An aspartate stands out on one helical face of Prp, a ribosomal processing cysteine protease from Enterococcus, its charge flanked by largely nonpolar surface. An 80-residue minibinder lays two helices across this face. Nobody has measured binding here: every structure and effect comes from a computational model.

Target sequence: MIKATFIKSNGSYISYEITGHAHYAEPGKDIVCAGVSTLFITITNQLLCKSYVKLQDKKVSILNPDEIDNALVEALLCGLYDIQQNYPNYVSVEVSKKWTANMKYAVHGYSKTFHSRDEAIKFAESVSVSRSRVLMICPPGLLQKNFDRGKLVAEKTR

Starting binder: GRERRRASSPIFRAFFRAIQRAARILSRLAEKDPRARRRLRRALERFQSAFNELAEASGADDSDPRRFRSWIARLLRRLR

Co-folded model of the target and the binder:
């Protein structure tokens, strides 16, 4: 079975992933796999025009999605729903809604939150000087940034 | 799912509807933003190419692929 999972946060799609195989027919003759793969690749290539979109295997992450990004993801989602409707035993589509701080940035271990990425980075840098490690949480579904002694030390997306 | 028309109609219909939805949403945005217009044009060109590949792989009937290609071509002409 193909599993397609979308994560929606605060009205925006921040990630989607395709896993598994339809097993509808033999490899090379499986029109369900071909249809899902073609739709996924076609939409994903349009999103990858932006530097803030990452593809790793068949998982796509979208940092700060705009209206165009959301429209493209919504087209993919609707196409997969239509395929699922006709092939319910071969394709499963799920949308998970995650509660987020509404595009707020946070630093782990502190109650303070920020609407500005730069302010959150400056705060994480400043508190990491007095501690051995400070984790900054970018909006959910994004790669996390770790700061140690005022320096970014892990998992850079930008 | 079943055997009847499954290889051509349901998959092509799903693809066609997905692209129509994307094009309608992006067209509304493109009225106000030249960047959105360029992205819409590129998306439609990529969709047309991908659809031709899918039709080739599936051995699909010409009627469904012709309607899709005609619609895309008309939309691309409007976008220049």
């Amino acid at each position: 079975m193909i599993k397609a999972t979308f994560i929606k946060s605060n009205g925006s799609y921040i990630s989607y992933e395709i896993t598994g195989h339809a097993h509808y027919a033999e490899p090379g003759k499986d029109i369900v796999c071909a249809g899902v793969s073609t739709l996924f690749i076609t939409i994903t290539n349009q999103l990858l025009c932006k530097s803030y979109v990452k593809l790793q295997d068949k998982k796509v992450s979208i940092l700060n999605p705009d209206e165009i990004d959301n429209a493209l993801v919504e087209a993919l989602l609707c196409g997969l729903y239509d395929i699922q409707q006709n092939y319910p035993n071969y394709v499963s589509v799920e949308v998970s809604k995650k509660w987020t701080a509404n595009m707020k940035y946070a630093v782990h271990g502190y109650s303070k939150t920020f609407h500005s990425r730069d302010e959150a980075i400056k705060f994480a840098e400043s508190v990491s000087v007095s501690r051995s490690r400070v984790l900054m949480i970018c909006p959910p579904g994004l790669l996390q940034k770790n700061f140690d002694r005022g320096k970014l030390v892990a998992e850079k997306t930008r | 799912g079943r055997e009847r028309r499954r290889a051509s109609s349901p998959i092509f219909r799903a693809f066609f509807r997905a692209i129509q939805r994307a094009a309608r949403i992006l067209s509304r945005l493109a009225e106000k933003d030249p960047r959105a217009r360029r992205r819409l044009r590129r998306a439609l060109e990529r969709f047309q190419s991908a659809f031709n590949e899918l039709a080739e792989a599936s051995g699909a009937d010409d009627s469904d692929p012709r309607r899709f290609r005609s619609w895309i071509a008309r939309l691309l002409r409007r976008l220049r």

That aspartate, Asp82, forms a salt bridge with the binder's Arg17. Each variant makes replacements in the parent sequence, the best binder so far, and is compared with it.

## R39I and R80D

What do R39I and R80D do to affinity? The binder's Arg39 grazes the target's Gln46 and Lys50, while Arg80 has no lasting contact.

Prediction: They leave it about the same, so the parent stays. Ile39 packs against the target's Ile68 and Leu72, to no net benefit, and Asp80 remains unengaged.

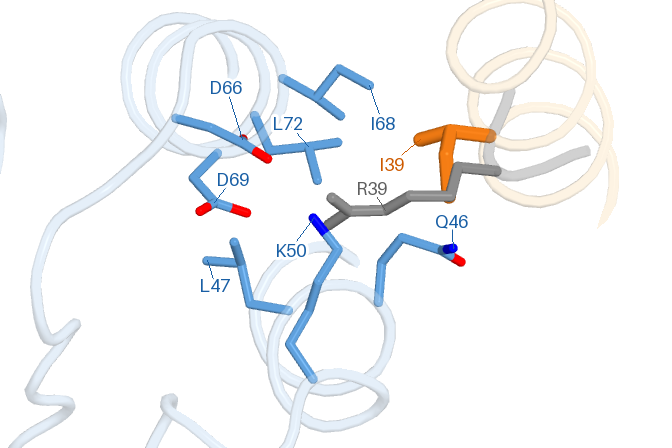
R39I near Gln46, Ile68 and Leu72, with the old side chain gray, the new one orange and target residues blue. Only one of the repeated predictions is pictured each time, with dashes for its possible hydrogen bonds; the text follows the consensus of the predictions, so the two can differ.

## R2E and R39I

Does R39I reduce affinity when paired with R2E? The binder's Arg2 makes no regular contact with Prp.

Prediction: No, affinity seems steady, and the parent is kept. Ile39 now meets the target's Gln46 and Ile68, while Glu2 stays free. An isoleucine at 39 appears to offer little over arginine.

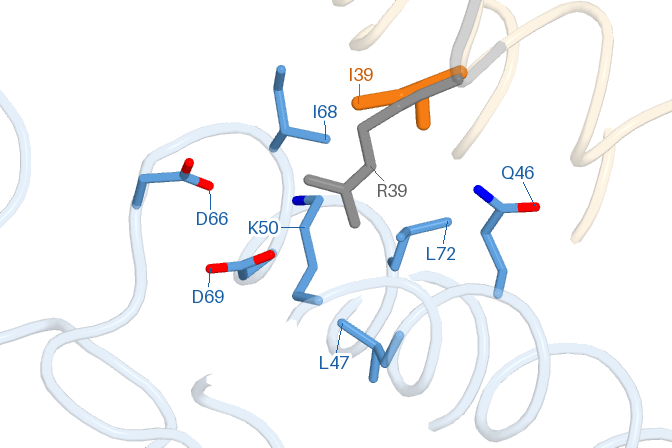
R39I beside the target's Gln46, Lys50 and Ile68.

## P10V and R42S

What happens to affinity with P10V and R42S? Pro10 rests on the target's Asn86 and Tyr87; Arg42 has no stable partner.

Prediction: It rises, and this variant becomes the parent. Val10 keeps proline's contacts, and Ser42 hydrogen-bonds to the target's Gln46, as does the binder's Arg46. Valine may steady the first helix by restoring a backbone NH, though either replacement could be responsible.

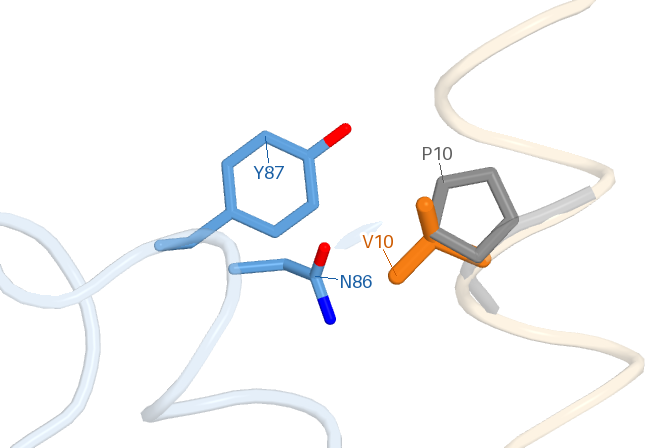
P10V with the target's Asn86 and Tyr87.

## E3L and L29Y

Could E3L and L29Y give a tighter hold? Glu3 brushes the target's Tyr24, and Leu29 leans on its Glu67.

Prediction: No, a looser one, so both are dropped. Leu3 finds no steady partner, and Tyr29 still touches Glu67. These small contact changes leave the decline unexplained.

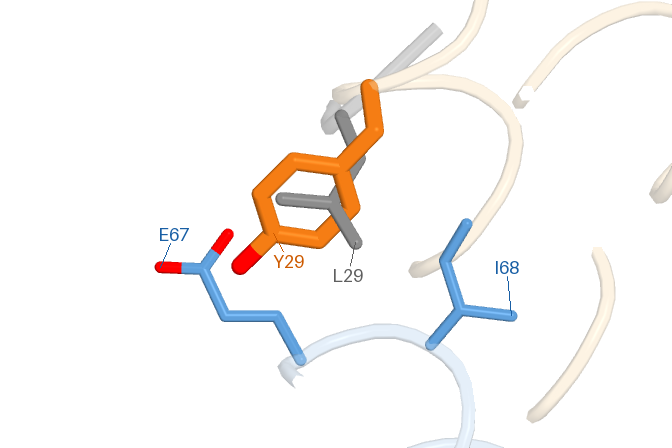
L29Y next to the target's Glu67 and Ile68.

## A18D and L29V

How do A18D and L29V affect affinity? Ala18 sits against the target's Ala75, and Leu29 against its Glu67.

Prediction: They reduce it sharply, and the parent stands. The model finds no reliable placement for the binder. Burying aspartate's charge against nonpolar surface is a plausible cause, although Val29 may contribute.

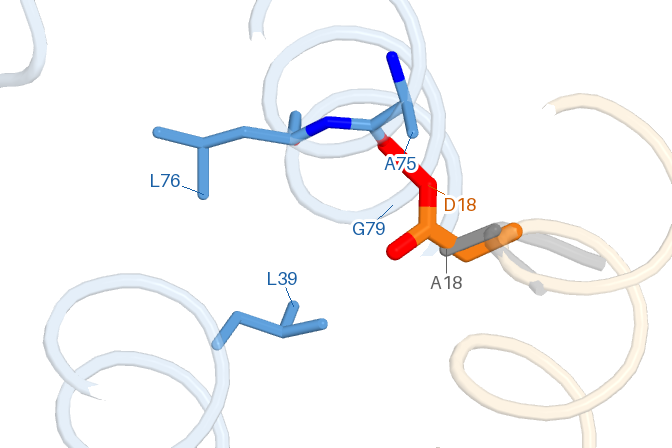
A18D among the target's Leu39, Ala75, Leu76 and Gly79.

## R21H and L29M

Do R21H and L29M reduce affinity? Arg21 lies against the target's Glu74 and Cys78, while Leu29 contacts its Glu67.

Prediction: No, affinity seems to increase, and both join the parent. His21 packs against Glu74 and hydrogen-bonds to it. Met29 reaches the target's Ile68 as well as Glu67, perhaps because its unbranched chain bends to fit. Their separate shares are unknown.

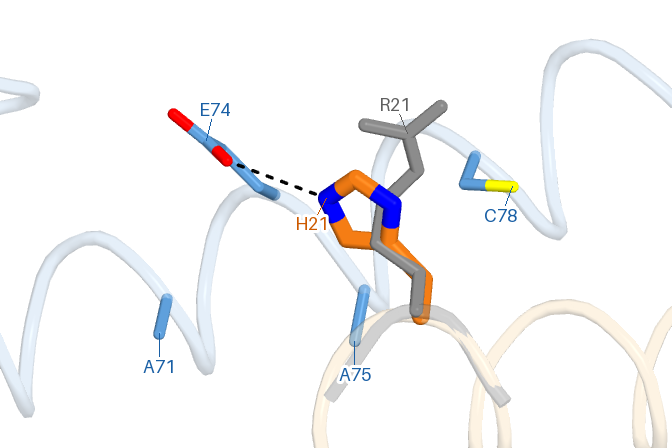
R21H near the target's Glu74 and Cys78.

## V10M and S42Y

What becomes of affinity with V10M and S42Y? Val10 touches the target's Asn86 and Tyr87, and Ser42 hydrogen-bonds to its Gln46.

Prediction: It falls steeply, so neither is kept. Met10 extends to the target's Ile83, which the binder's Ala14 no longer touches. Tyr42 packs on Gln46 without the hydrogen bond. The extra bulk may disturb how the helices sit.

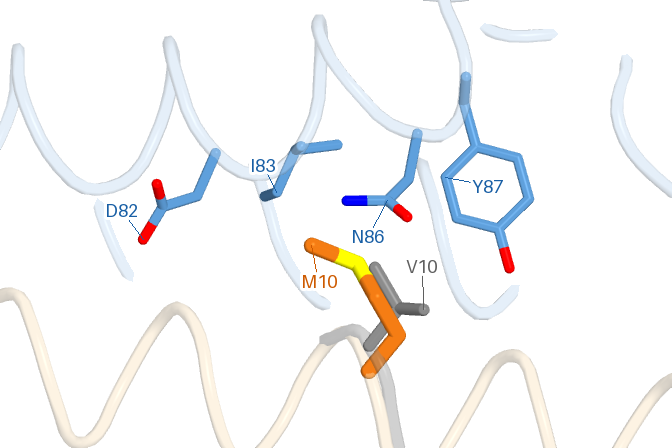
V10M with the target's Ile83, Asn86 and Tyr87.

## V10T and A18I

Could V10T and A18I tighten the grip? Val10 packs against the target's Asn86 and Tyr87, and Ala18 against its Ala75.

Prediction: No, the grip is far looser, and the parent remains. No convincing complex emerges. Threonine is close to valine in shape, which casts more suspicion on the bulky Ile18, though threonine's polarity could also matter.

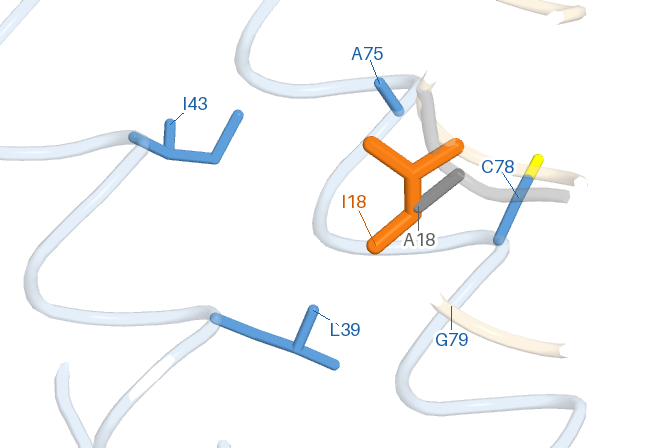
A18I among the target's Leu39, Ile43 and Ala75.

## V10F and S42H

What do V10F and S42H do to affinity? Val10 again starts on the target's Asn86 and Tyr87, with Ser42 bonded to its Gln46.

Prediction: They reduce it greatly and are discarded. Phe10 adds contact with the target's Asp82, and His42 preserves the Gln46 hydrogen bond. However, the binder's Ala14 loses Ile83 and its His21 loses the bond to Glu74, suggesting that larger residues shift the first helix.

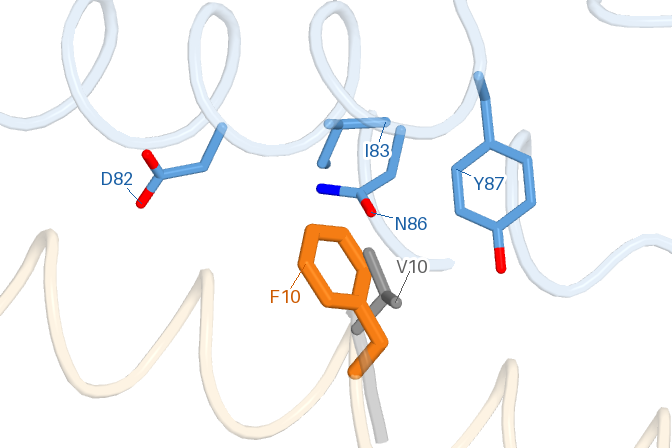
V10F beside the target's Asp82, Asn86 and Tyr87.

## F15T and L26F

Do F15T and L26F weaken binding? Phe15 covers the target's Thr38 and Leu39; Leu26 meets its Ile68 and Ala71.

Prediction: Yes, affinity seems to drop a long way, and the parent is retained. Thr15 only skims Leu39, while Phe26 adds the target's Leu72. Losing the ring at 15 probably leaves a hollow, though crowding at 26 is also possible.

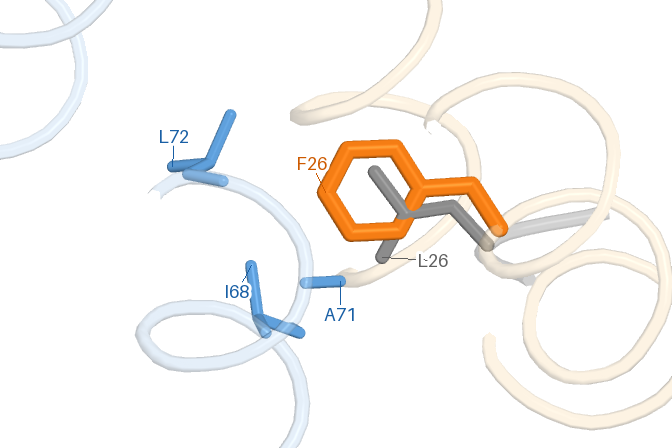
L26F with the target's Ile68, Ala71 and Leu72.

## F15Q and A18H

Where does affinity go with F15Q and A18H? Phe15 lies on the target's Thr38 and Leu39, and Ala18 on its Ala75.

Prediction: Far down, so the parent is unchanged. The model cannot settle on a pose. Both replacements bring polar groups to a largely greasy patch, where shedding water is probably costly.

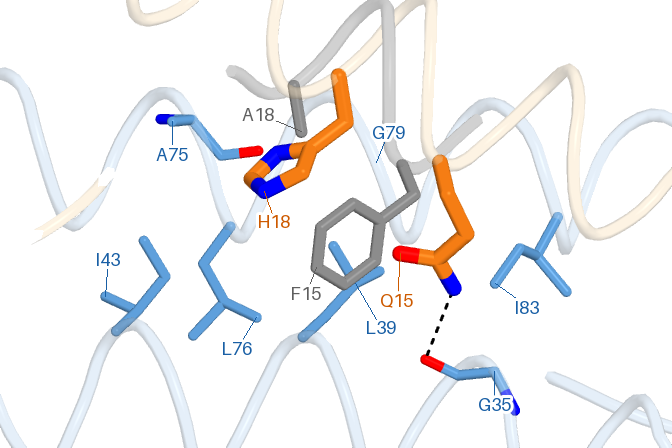
F15Q and A18H around the target's Leu39, Ala75 and Gly79.

## A18Y and M29Y

Could A18Y and M29Y strengthen the hold? Ala18 faces the target's Ala75, while Met29 spans its Glu67 and Ile68.

Prediction: No, the hold is much weaker, and both are rejected. The binder's position becomes uncertain. An earlier variant with Tyr29 still docked, so lack of room for Tyr18 is the likelier problem.

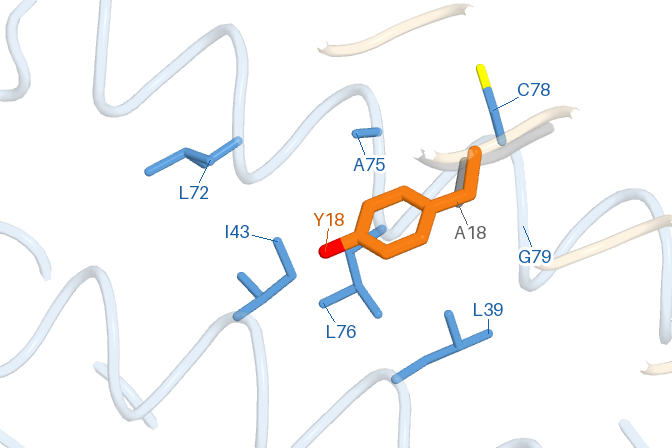
A18Y amid the target's Leu39, Leu72, Ala75 and Gly79.

## A18L and A22V

What do A18L and A22V mean for affinity? Ala18 contacts the target's Ala75, and Ala22 lightly touches its Ala71 and Ala75.

Prediction: A large reduction, so the parent carries on. Leu18 reaches the target's Leu39, Ile43 and Ala75, and Val22 its Leu72. Yet the binder's His21 and Ser42 lose their hydrogen bonds, and Leu26 leaves Ala71. The added bulk may wedge the surfaces apart.

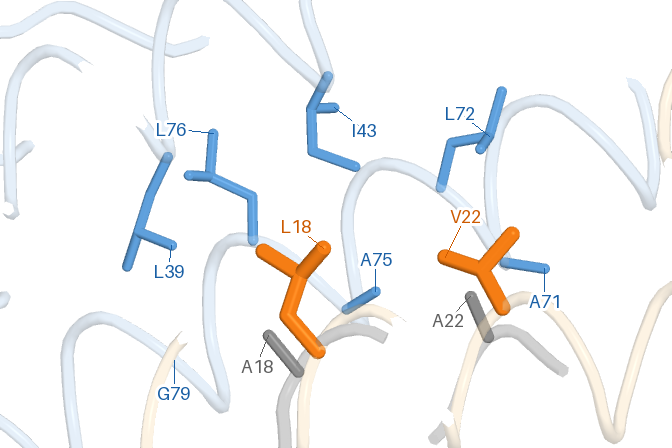
A18L and A22V near the target's Leu39, Ile43, Leu72 and Ala75.

## R6I and L54T

Do R6I and L54T lower affinity? Arg6 grazes the target's Tyr87, and Leu54 nestles against its Ile31, Ala34 and Gly35.

Prediction: Yes, affinity seems to decrease, and neither is adopted. Ile6 remains marginal, while Thr54 merely brushes the target's Thr38. Threonine is probably too short and polar to cover leucine's patch.

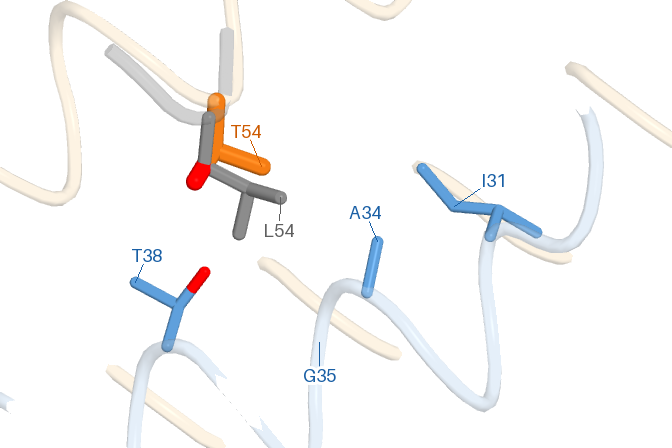
L54T with the target's Ile31, Ala34, Gly35 and Thr38.

## L26I and S58I

How does affinity respond to L26I and S58I? Leu26 rests on the target's Ile68 and Ala71; Ser58 hardly reaches its Ile31.

Prediction: It goes up, making this variant the parent. Ile26 keeps the same partners, and Ile58 packs against Ile31, as does the binder's Ala7. Its Arg39 also gains a salt bridge to the target's Asp66. Better coverage of Ile31 may explain the gain, though neither replacement is tested alone.

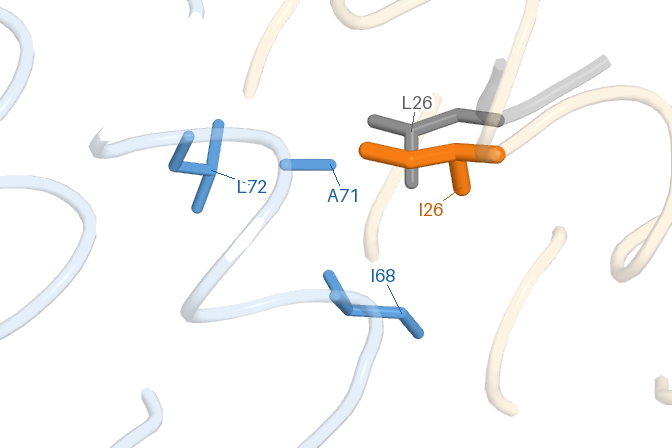
L26I beside the target's Ile68, Ala71 and Leu72.

## I19A and A43L

Could I19A and A43L give a tighter hold? Ile19 has no consistent contact with Prp, and Ala43 touches the target's Gln46.

Prediction: No, the hold stays similar, as does the choice of parent. Ala19 remains free. Leu43 adds the target's Leu72, but the binder's Ile26 loses Ala71, so gains and losses may cancel.

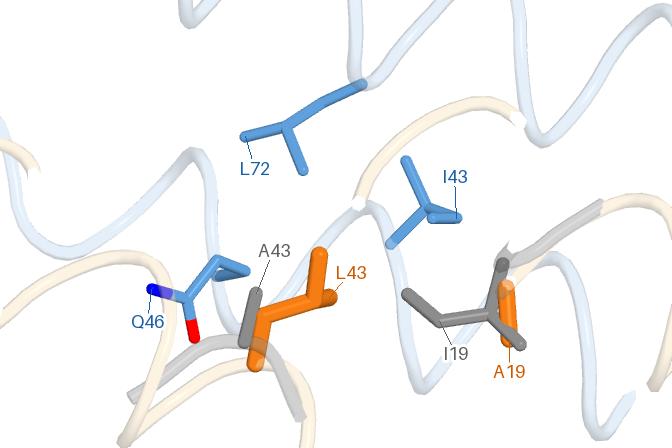
A43L near the target's Ile43, Gln46 and Leu72.

## What Prp wants from a binder

The best design carries P10V, R21H, L26I, M29 in place of leucine (L29M), R42S and S58I. It is predicted to bind far better than the start, with a confidently modelled interface.

Final binder: GRERRRASSVIFRAFFRAIQHAARIISRMAEKDPRARRRLRSALERFQSAFNELAEAIGADDSDPRRFRSWIARLLRRLR

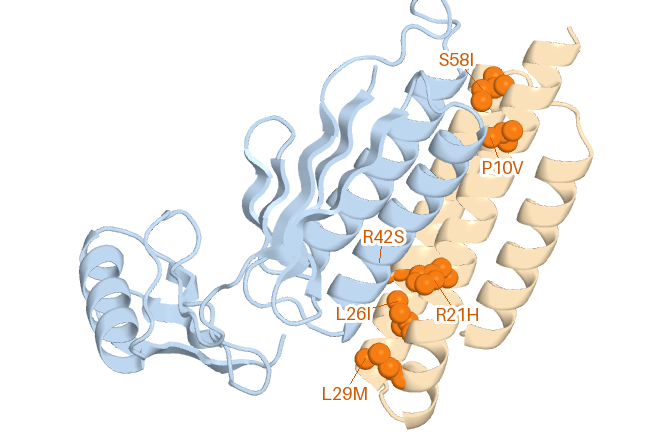
The final complex, with the target pale blue, the binder pale orange and side chains that differ from the start as orange spheres.

The predictions favor a close-fitting nonpolar core: Phe15 on the target's Thr38 and Leu39, Phe47 on its Thr42 and Ile43, and a small Ala18 against its Ala75. At one end, Ile11, Leu54 and Ile58 cover the surface around the target's Ile31, with compact Val10 on its Asn86 and Tyr87. At the other, Ile26 and Met29 share the target's Ile68.

Around the rim, they favor matched polar partners: the binder's Arg17 with Asp82, His21 with Glu74, Arg39 with Asp66, and Ser42 and Arg46 with Gln46.

They argue against anything larger than alanine at binder position 18, polar residues at 15 or 54, and added bulk at 10 and 42 together, although all these lessons come from paired replacements. Extra contacts alone are no guide, since larger side chains often touch more of Prp while predicted affinity falls.